# Designing a minibinder against a bacterial HIT domain protein

The site on this bacterial HIT domain protein poses a mixed chemical problem. A β-strand offers backbone groups for hydrogen bonding, while nearby helices and loops intersperse hydrophobic side chains with charged ones. A binder must displace water from this surface while compensating the polar groups it covers.

Target sequence: MEESCQICRKAKEEIGKSSYYLFETEHFRVRHSDETKIAGYLIIEAKRHFLDLSMAKPEETAEFGEVLAKTTKAVRQATKPMRVYTFSLAEAVPHFHMHVIPRQEDMPKRYVGRGIMSYPLNPPLDCQSRESVSLSITRAFKSL

Starting binder, 63 residues: QPTWEQVLIPVVEGAEFDKDSEEVKKVVEEADKSGLTSARELITLKGPNGEDVPVIIEVRRVN

The two are predicted to dock like this:
């Protein structure tokens, strides 16, 4: 759809062949961040290219509420966090996506709340660990 | 009625397993009931000698 959009390009590359996404619904795709140390850090991406919910169609906003709620429950069940943070900025990639971050009890205080934005990214969680937690989350999602 | 495609990938390369098991049907049924159009899971299927074989299954709705 938008050739310059990284989210749109990645979705085209992964059609029909890869484990990049945990699961998809009619209007959204869910993946684990590959730029994080946090196991269970998911990103919910809109399939259609639009900036934020003010530009979403009614069926997309209705489905998003369900997807966000169930994804949050699945992350909570699979990773047992103290809190699940959710936010959407879309500054670097102007395509609607929601970050879903499990904040564990042992997170250092400087990174709690708004501080999560400064949490170190490197080295990121290895591929095997990401896949393991992703499979657990998908199982939890389907049990809801 | 939607048609589902599936890909089965054994965790241990080359492992053999029963592709027609009820466990595979359950994955598709649960994905459909959950409102999913695609999902990836780890399941356990039976090998030729009745042993448990871990298998990654990917399911996708086509049409």

All structures and outcomes here were computed, with binding inferred from modelled interfaces rather than measured. Each trial edited the best design so far, called the parent.

## Trial 1: S38F

Binder Ser38, in strand 2, paired its backbone with target Glu24 and lay against that residue. S38F was predicted to bind more tightly and became the parent. Phe38 kept the pairing and spread across target Tyr21, Leu22, Phe23 and Glu24, probably burying surface that serine could not reach.

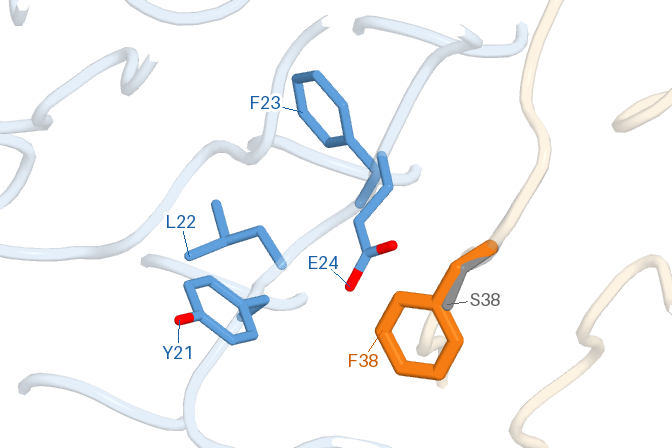
S38F beside target Tyr21, Leu22, Phe23 and Glu24, with the old side chain gray, the new one orange and target residues blue. In every panel, a dashed line is a polar contact in that particular model; the discussion ignores those that don't recur across predictions.

## Trial 2: A31V, F38Y and A39E

Binder Ala31, in the helix, grazed target Lys142. Phe38 covered the target strand, and Ala39 brushed target Leu22, Phe23 and Thr138. The modelled interaction lost much of its strength, and the parent stayed.

Val31 and Tyr38 kept their predecessors' contacts. Glu39 met Thr138 and formed a salt bridge with Lys142, but the binder helix lost backbone hydrogen bonds to target Lys70 and Lys142. Crowding at position 39 is one possible cause, though no edit was isolated.

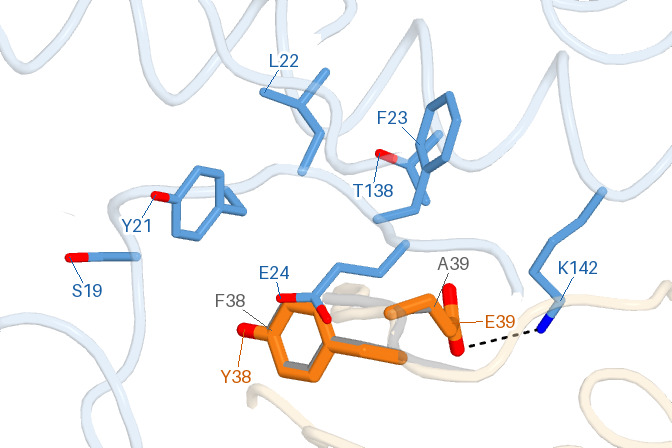
F38Y and A39E near target Tyr21 to Glu24, Thr138 and Lys142.

## Trial 3: R40T

Binder Arg40, in strand 2, touched target Ser19, paired with the Leu22 backbone and formed a salt bridge with Glu131. R40T was judged a far worse binder in prediction and was dropped. No reliable bound arrangement emerged. Threonine is short and uncharged, so losing the bridge to Glu131 is a likely explanation.

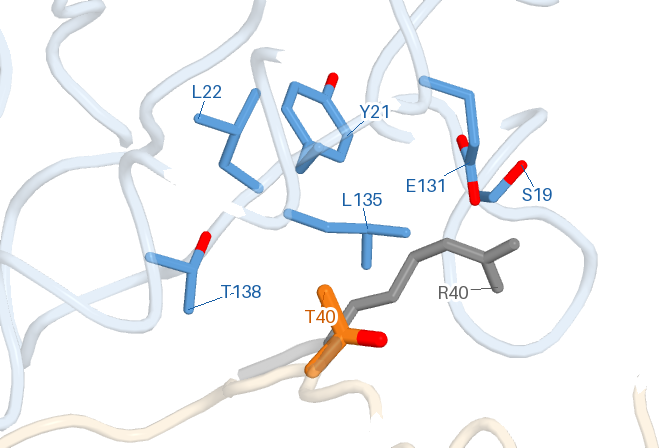
R40T overlaid on the parent's pose, near target Ser19, Leu22 and Glu131.

## Trial 4: V27A, T37V and F38S

Binder Val27, in the helix, hydrogen-bonded to target Lys142 through its backbone. Thr37, in strand 2, bonded to target Glu24, Thr25 and Lys47, beside the Phe38 ring. For predicted binding, the combination was detrimental, and it was discarded.

Ala27 kept its bond, while Val37 kept backbone pairing but lost the hydroxyl's bonds. Ser38 surrendered the packing gained in trial 1, which probably contributed to the decline.

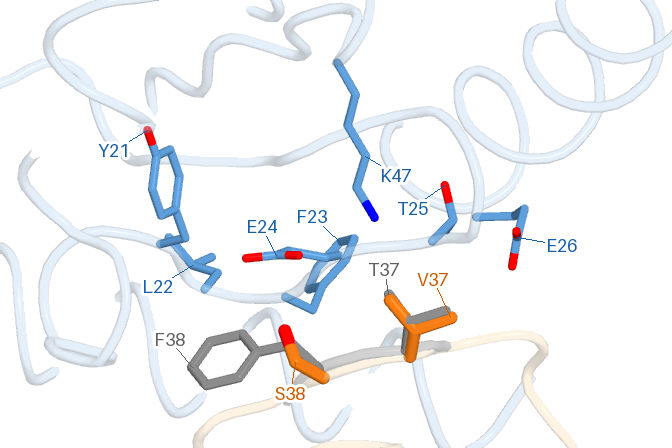
T37V and F38S along target Tyr21 to Glu26, with Lys47.

## Trial 5: S34W, L42Q and R61H

Binder Ser34, in the helix, and Leu42, in strand 2, made backbone hydrogen bonds to target Lys70 and Arg139, respectively. Arg61, in strand 3, formed a salt bridge with target Glu26. Predicted affinity fell sharply, so the parent was retained.

Trp34 rested against target Lys70, Phe141 and Leu144, and Gln42 against Leu135, but both backbone bonds disappeared and His61 found no lasting partner. The new packing apparently could not repay these combined losses.

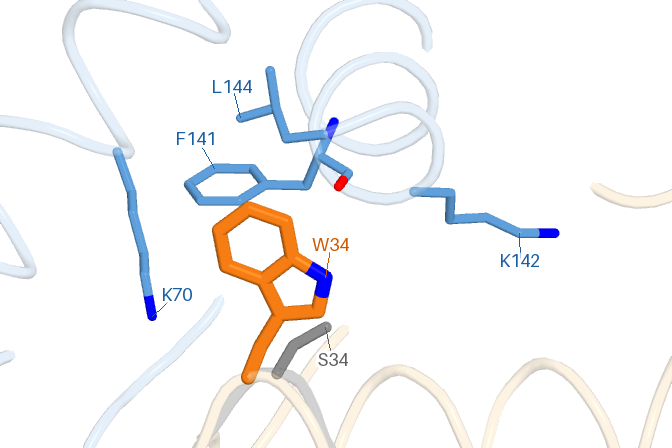
S34W beside target Lys70, Phe141, Lys142 and Leu144.

## Trial 6: F38E and E41F

Binder Phe38 covered the target strand, while Glu41, also in strand 2, formed a salt bridge with target Lys142. The pair was flagged as probably binding far more loosely and was rejected. The complex could not be modelled with confidence. Replacing the ring with a carboxylate near target Glu24 could have cost packing and added repulsion, although E41F may also have mattered.

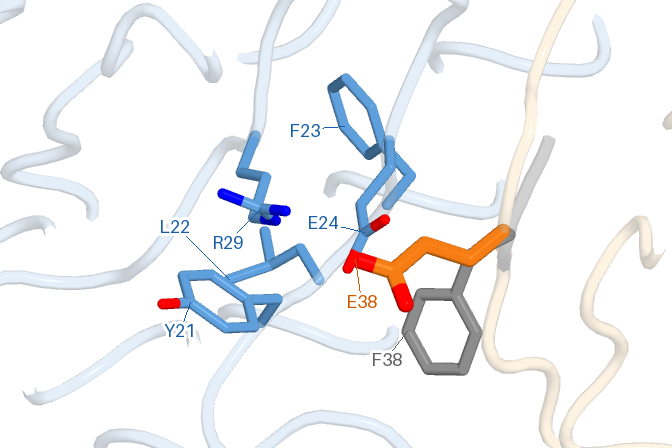
F38E overlaid on the parent's pose, near target Tyr21 to Glu24 and Arg29.

## Trial 7: T37V

Besides pairing with target Glu24, binder Thr37 hydrogen-bonded through its side chain to Lys47 and the backbone of Glu24 and Thr25. The modelled interaction kept roughly its strength, and the parent remained.

Val37 preserved the pairing and nestled against Glu24 and Thr25. Both amino acids are β-branched and suit strands, so shape probably mattered more than the hydroxyl. This also made T37V an unlikely cause of the decline in trial 4.

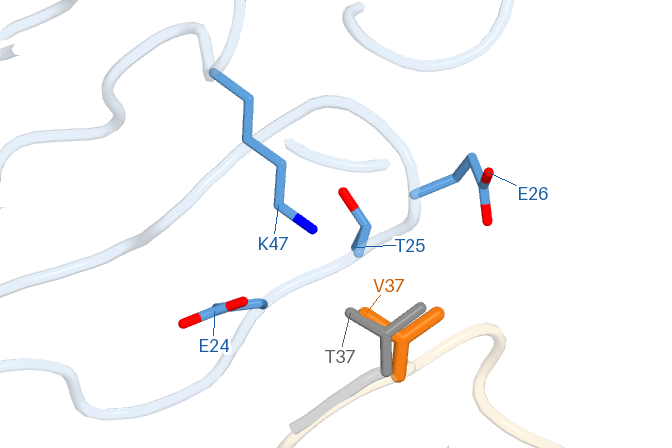
T37V beside target Glu24, Thr25, Glu26 and Lys47.

## Trial 8: L42Y

Binder Leu42 made a backbone hydrogen bond to target Arg139. The prediction marked L42Y as a much poorer binder, and it was set aside. Tyr42 kept that bond and contacted target Leu135, but binder Ile56 lost its own contact with Leu135. The rigid ring may have fitted poorly between them, though this exchange hardly explains so large a drop.

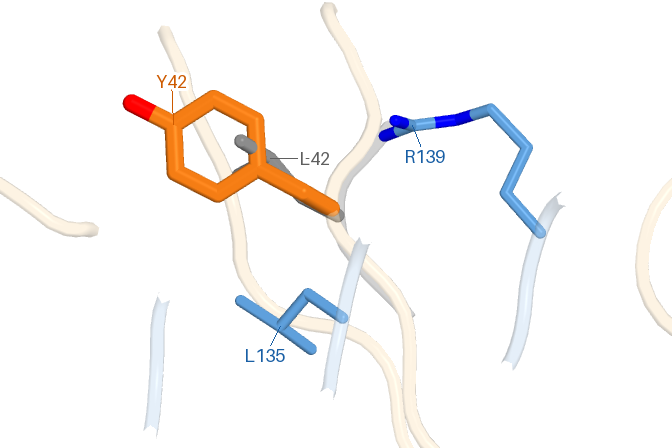
L42Y beside target Leu135 and Arg139.

## Trial 9: K33N and E41S

Binder Lys33, in the helix, had no persistent target contact, while Glu41 formed its salt bridge with target Lys142. The pair was beneficial for predicted binding and became the parent.

Asn33 also stayed clear of the target. Ser41 hydrogen-bonded to Lys142, binder Glu58 settled against target Ser18, and Val27 lost its bond to Lys142. Serine may have fitted more easily and cost less to desolvate than glutamate, but neither edit was tested alone.

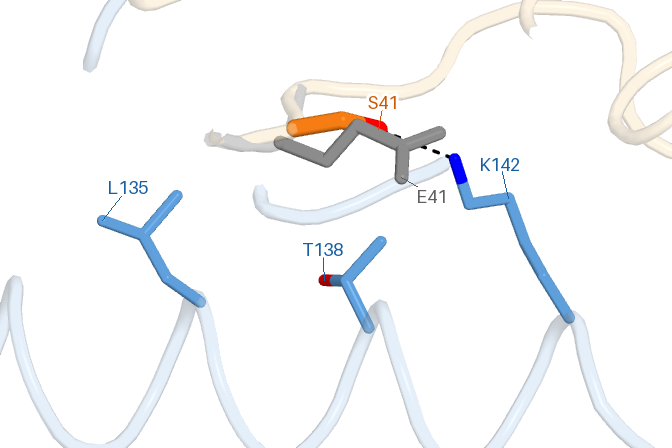
E41S near target Leu135, Thr138 and Lys142.

## Trial 10: A39I and L42R

Binder Ala39 lightly touched target Leu22, Phe23 and Thr138, and Leu42 now rested on target Leu135. Predicted affinity went down, and both edits were dropped.

Ile39 pressed against Phe23 and Thr138, and Arg42 still met Leu135. However, binder Glu30, Ser34 and Leu36 all lost contacts with target Lys142. Added bulk may have shifted the binder, and Arg42 also brought charge to a hydrophobic contact.

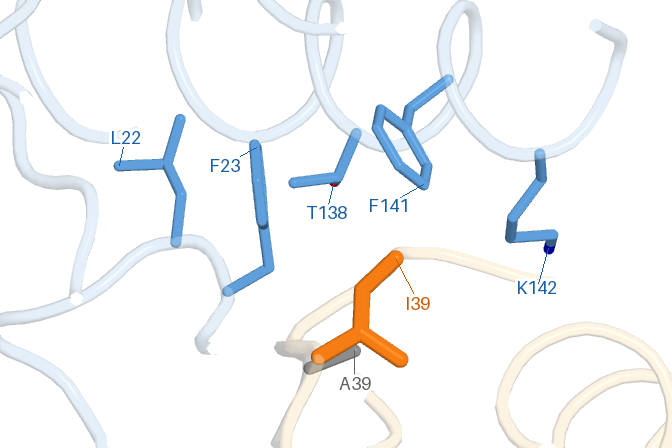
A39I among target Leu22, Phe23, Thr138, Phe141 and Lys142.

## Trial 11: S34A

Binder Ser34 bonded to target Lys70 through its backbone and to the Lys142 backbone through its hydroxyl. S34A was flagged as probably looser and was not kept. Ala34 retained only the Lys70 bond, suggesting that the hydroxyl helped fasten the binder helix to the end of the target helix.

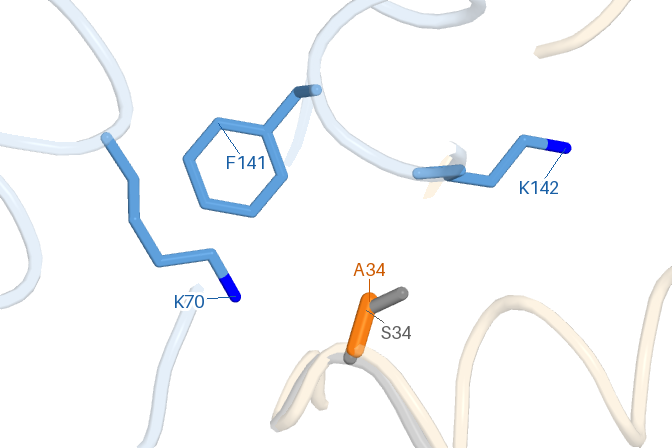
S34A near target Lys70, Phe141 and Lys142.

## Trial 12: L36A, L42M and I56M

Binder Leu36, in a loop, lay against target Phe23, Phe141 and Lys142. Leu42 and the strand 3 residue Ile56 shared target Leu135. The computed interaction weakened greatly, leaving the parent in place. No dependable pose was found. Shortening Leu36 while adding two flexible methionines plausibly disturbed both hydrophobic patches.

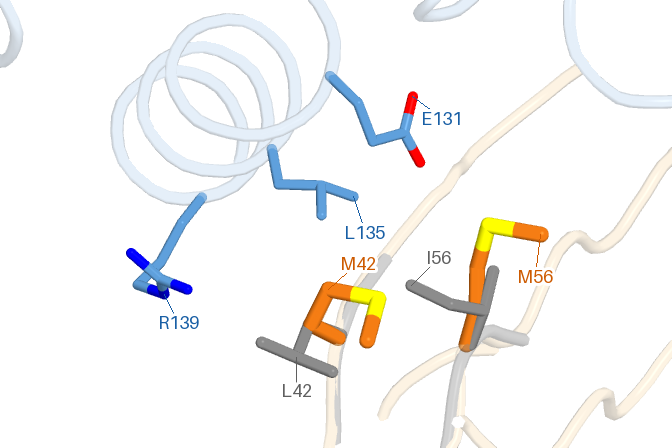
L42M and I56M overlaid on the parent's pose, near target Glu131, Leu135 and Arg139.

## Trial 13: Q1N and I9T

Binder Gln1, at the terminus, had no regular target partner, and Ile9, in strand 1, only skimmed target Ser18. The change was predicted to be about neutral and was not adopted. Neither new residue engaged the target steadily, consistent with peripheral positions.

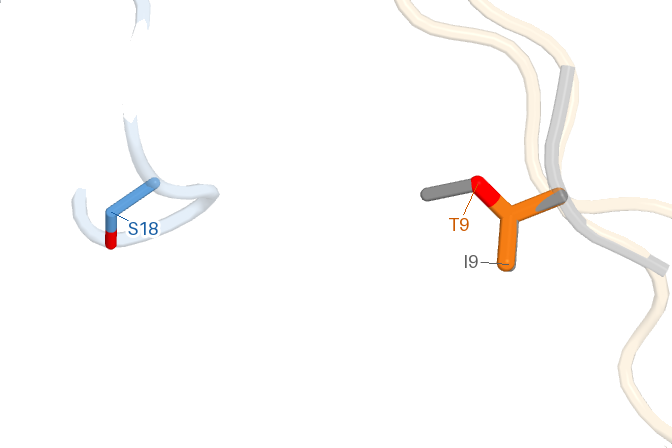
I9T near target Ser18.

## Trial 14: V7K, K19V and T37V

Binder Val7, in strand 1, and Lys19, in a loop, made no sustained target contact. Thr37 still bonded to target Glu24, Thr25 and Lys47. The combination benefited predicted binding and became the parent.

Lys7 just reached target Gly16 and Ser18, Val19 stayed away, and Val37 behaved as before. Because T37V alone had been neutral in an earlier parent, the other edits may have contributed, but the contacts did not explain the gain.

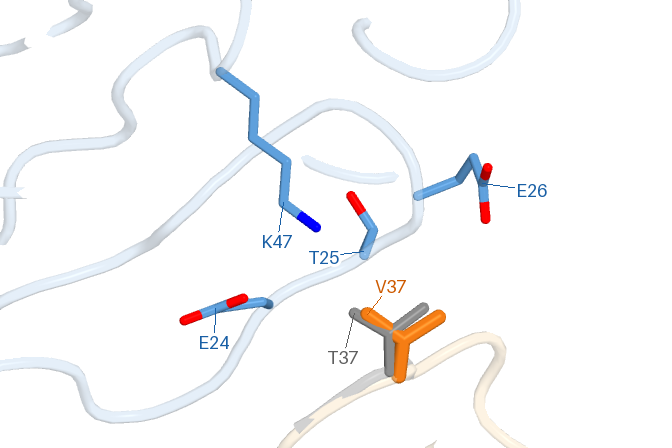
T37V next to target Glu24, Thr25, Glu26 and Lys47.

## Trial 15: L42A and I56P

Binder Leu42 and Ile56 both leaned on target Leu135. Predicted affinity dropped steeply, and the parent stayed. Ala42 scarcely reached Leu135, and Pro56 lost contact. The patch was probably left uncovered, and proline, lacking a backbone NH, may also have disrupted strand 3.

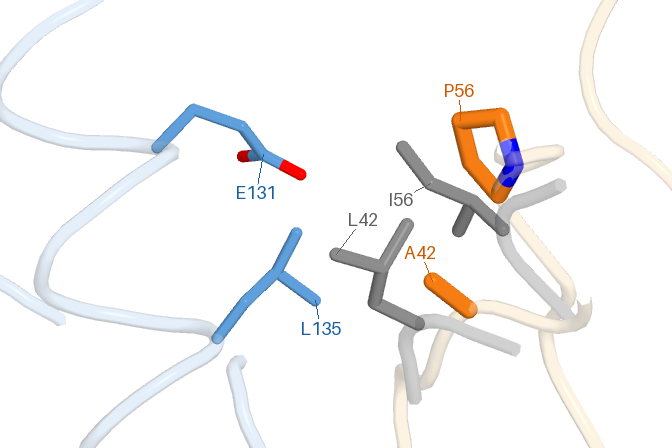
L42A and I56P near target Glu131 and Leu135.

## Trial 16: K7N, G35P and A39F

Binder Lys7 grazed target Gly16 and Ser18, the loop residue Gly35 grazed Thr25, and Ala39 sat close to Leu22, Phe23 and Thr138. The variant was flagged as probably far looser and was discarded.

Asn7 lost contact, Pro35 brushed target Thr25, Glu26, Lys70 and Phe141, and Phe39 met Lys142. Binder Ser34 lost its contacts with Lys70, Phe141 and Lys142. A stiffened loop or an oversized residue at position 39 could each have displaced it.

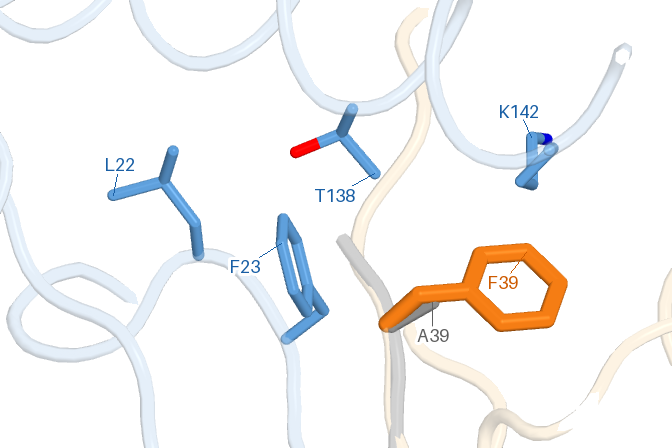
A39F near target Leu22, Phe23, Thr138 and Lys142.

## The resulting design

The best design came from trial 14 and carried V7K, K19V, K33N, T37V, S38F and E41S. Its interface was modelled with confidence, and it was predicted to bind far better than the starting design.

Final binder: QPTWEQKLIPVVEGAEFDVDSEEVKKVVEEADNSGLVFARSLITLKGPNGEDVPVIIEVRRVN

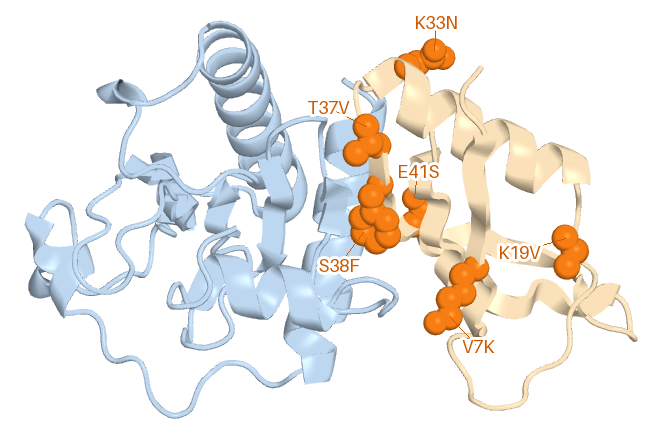
The final complex, with the target pale blue, the binder pale orange and side chains that differ from the start as orange spheres.

## What this target wants from a binder

The predictions favored a binder strand paired with target Leu22 and Glu24. Along it, they favored β-branched valine or threonine at position 37, phenylalanine at 38 to cover the target strand, and arginine at 40 to reach target Glu131.

Around that strand, the best models placed binder Leu36 against target Phe23 and Phe141, and Leu42 and Ile56 against Leu135. Small hydroxyl side chains at 34 and 41 bonded to target Lys142, with firmer evidence for Ser34. Binder Glu30, Arg60 and Arg61 added salt bridges to target Lys142, Glu24 and Glu26, respectively, though none was tested alone.

The predictions argued against shortening Arg40, removing the ring at 38 or the hydroxyl at 34, and replacing Leu42. Enlarging Ala39 and introducing proline at 35 or 56 also accompanied poorer predicted binding, although always alongside other edits.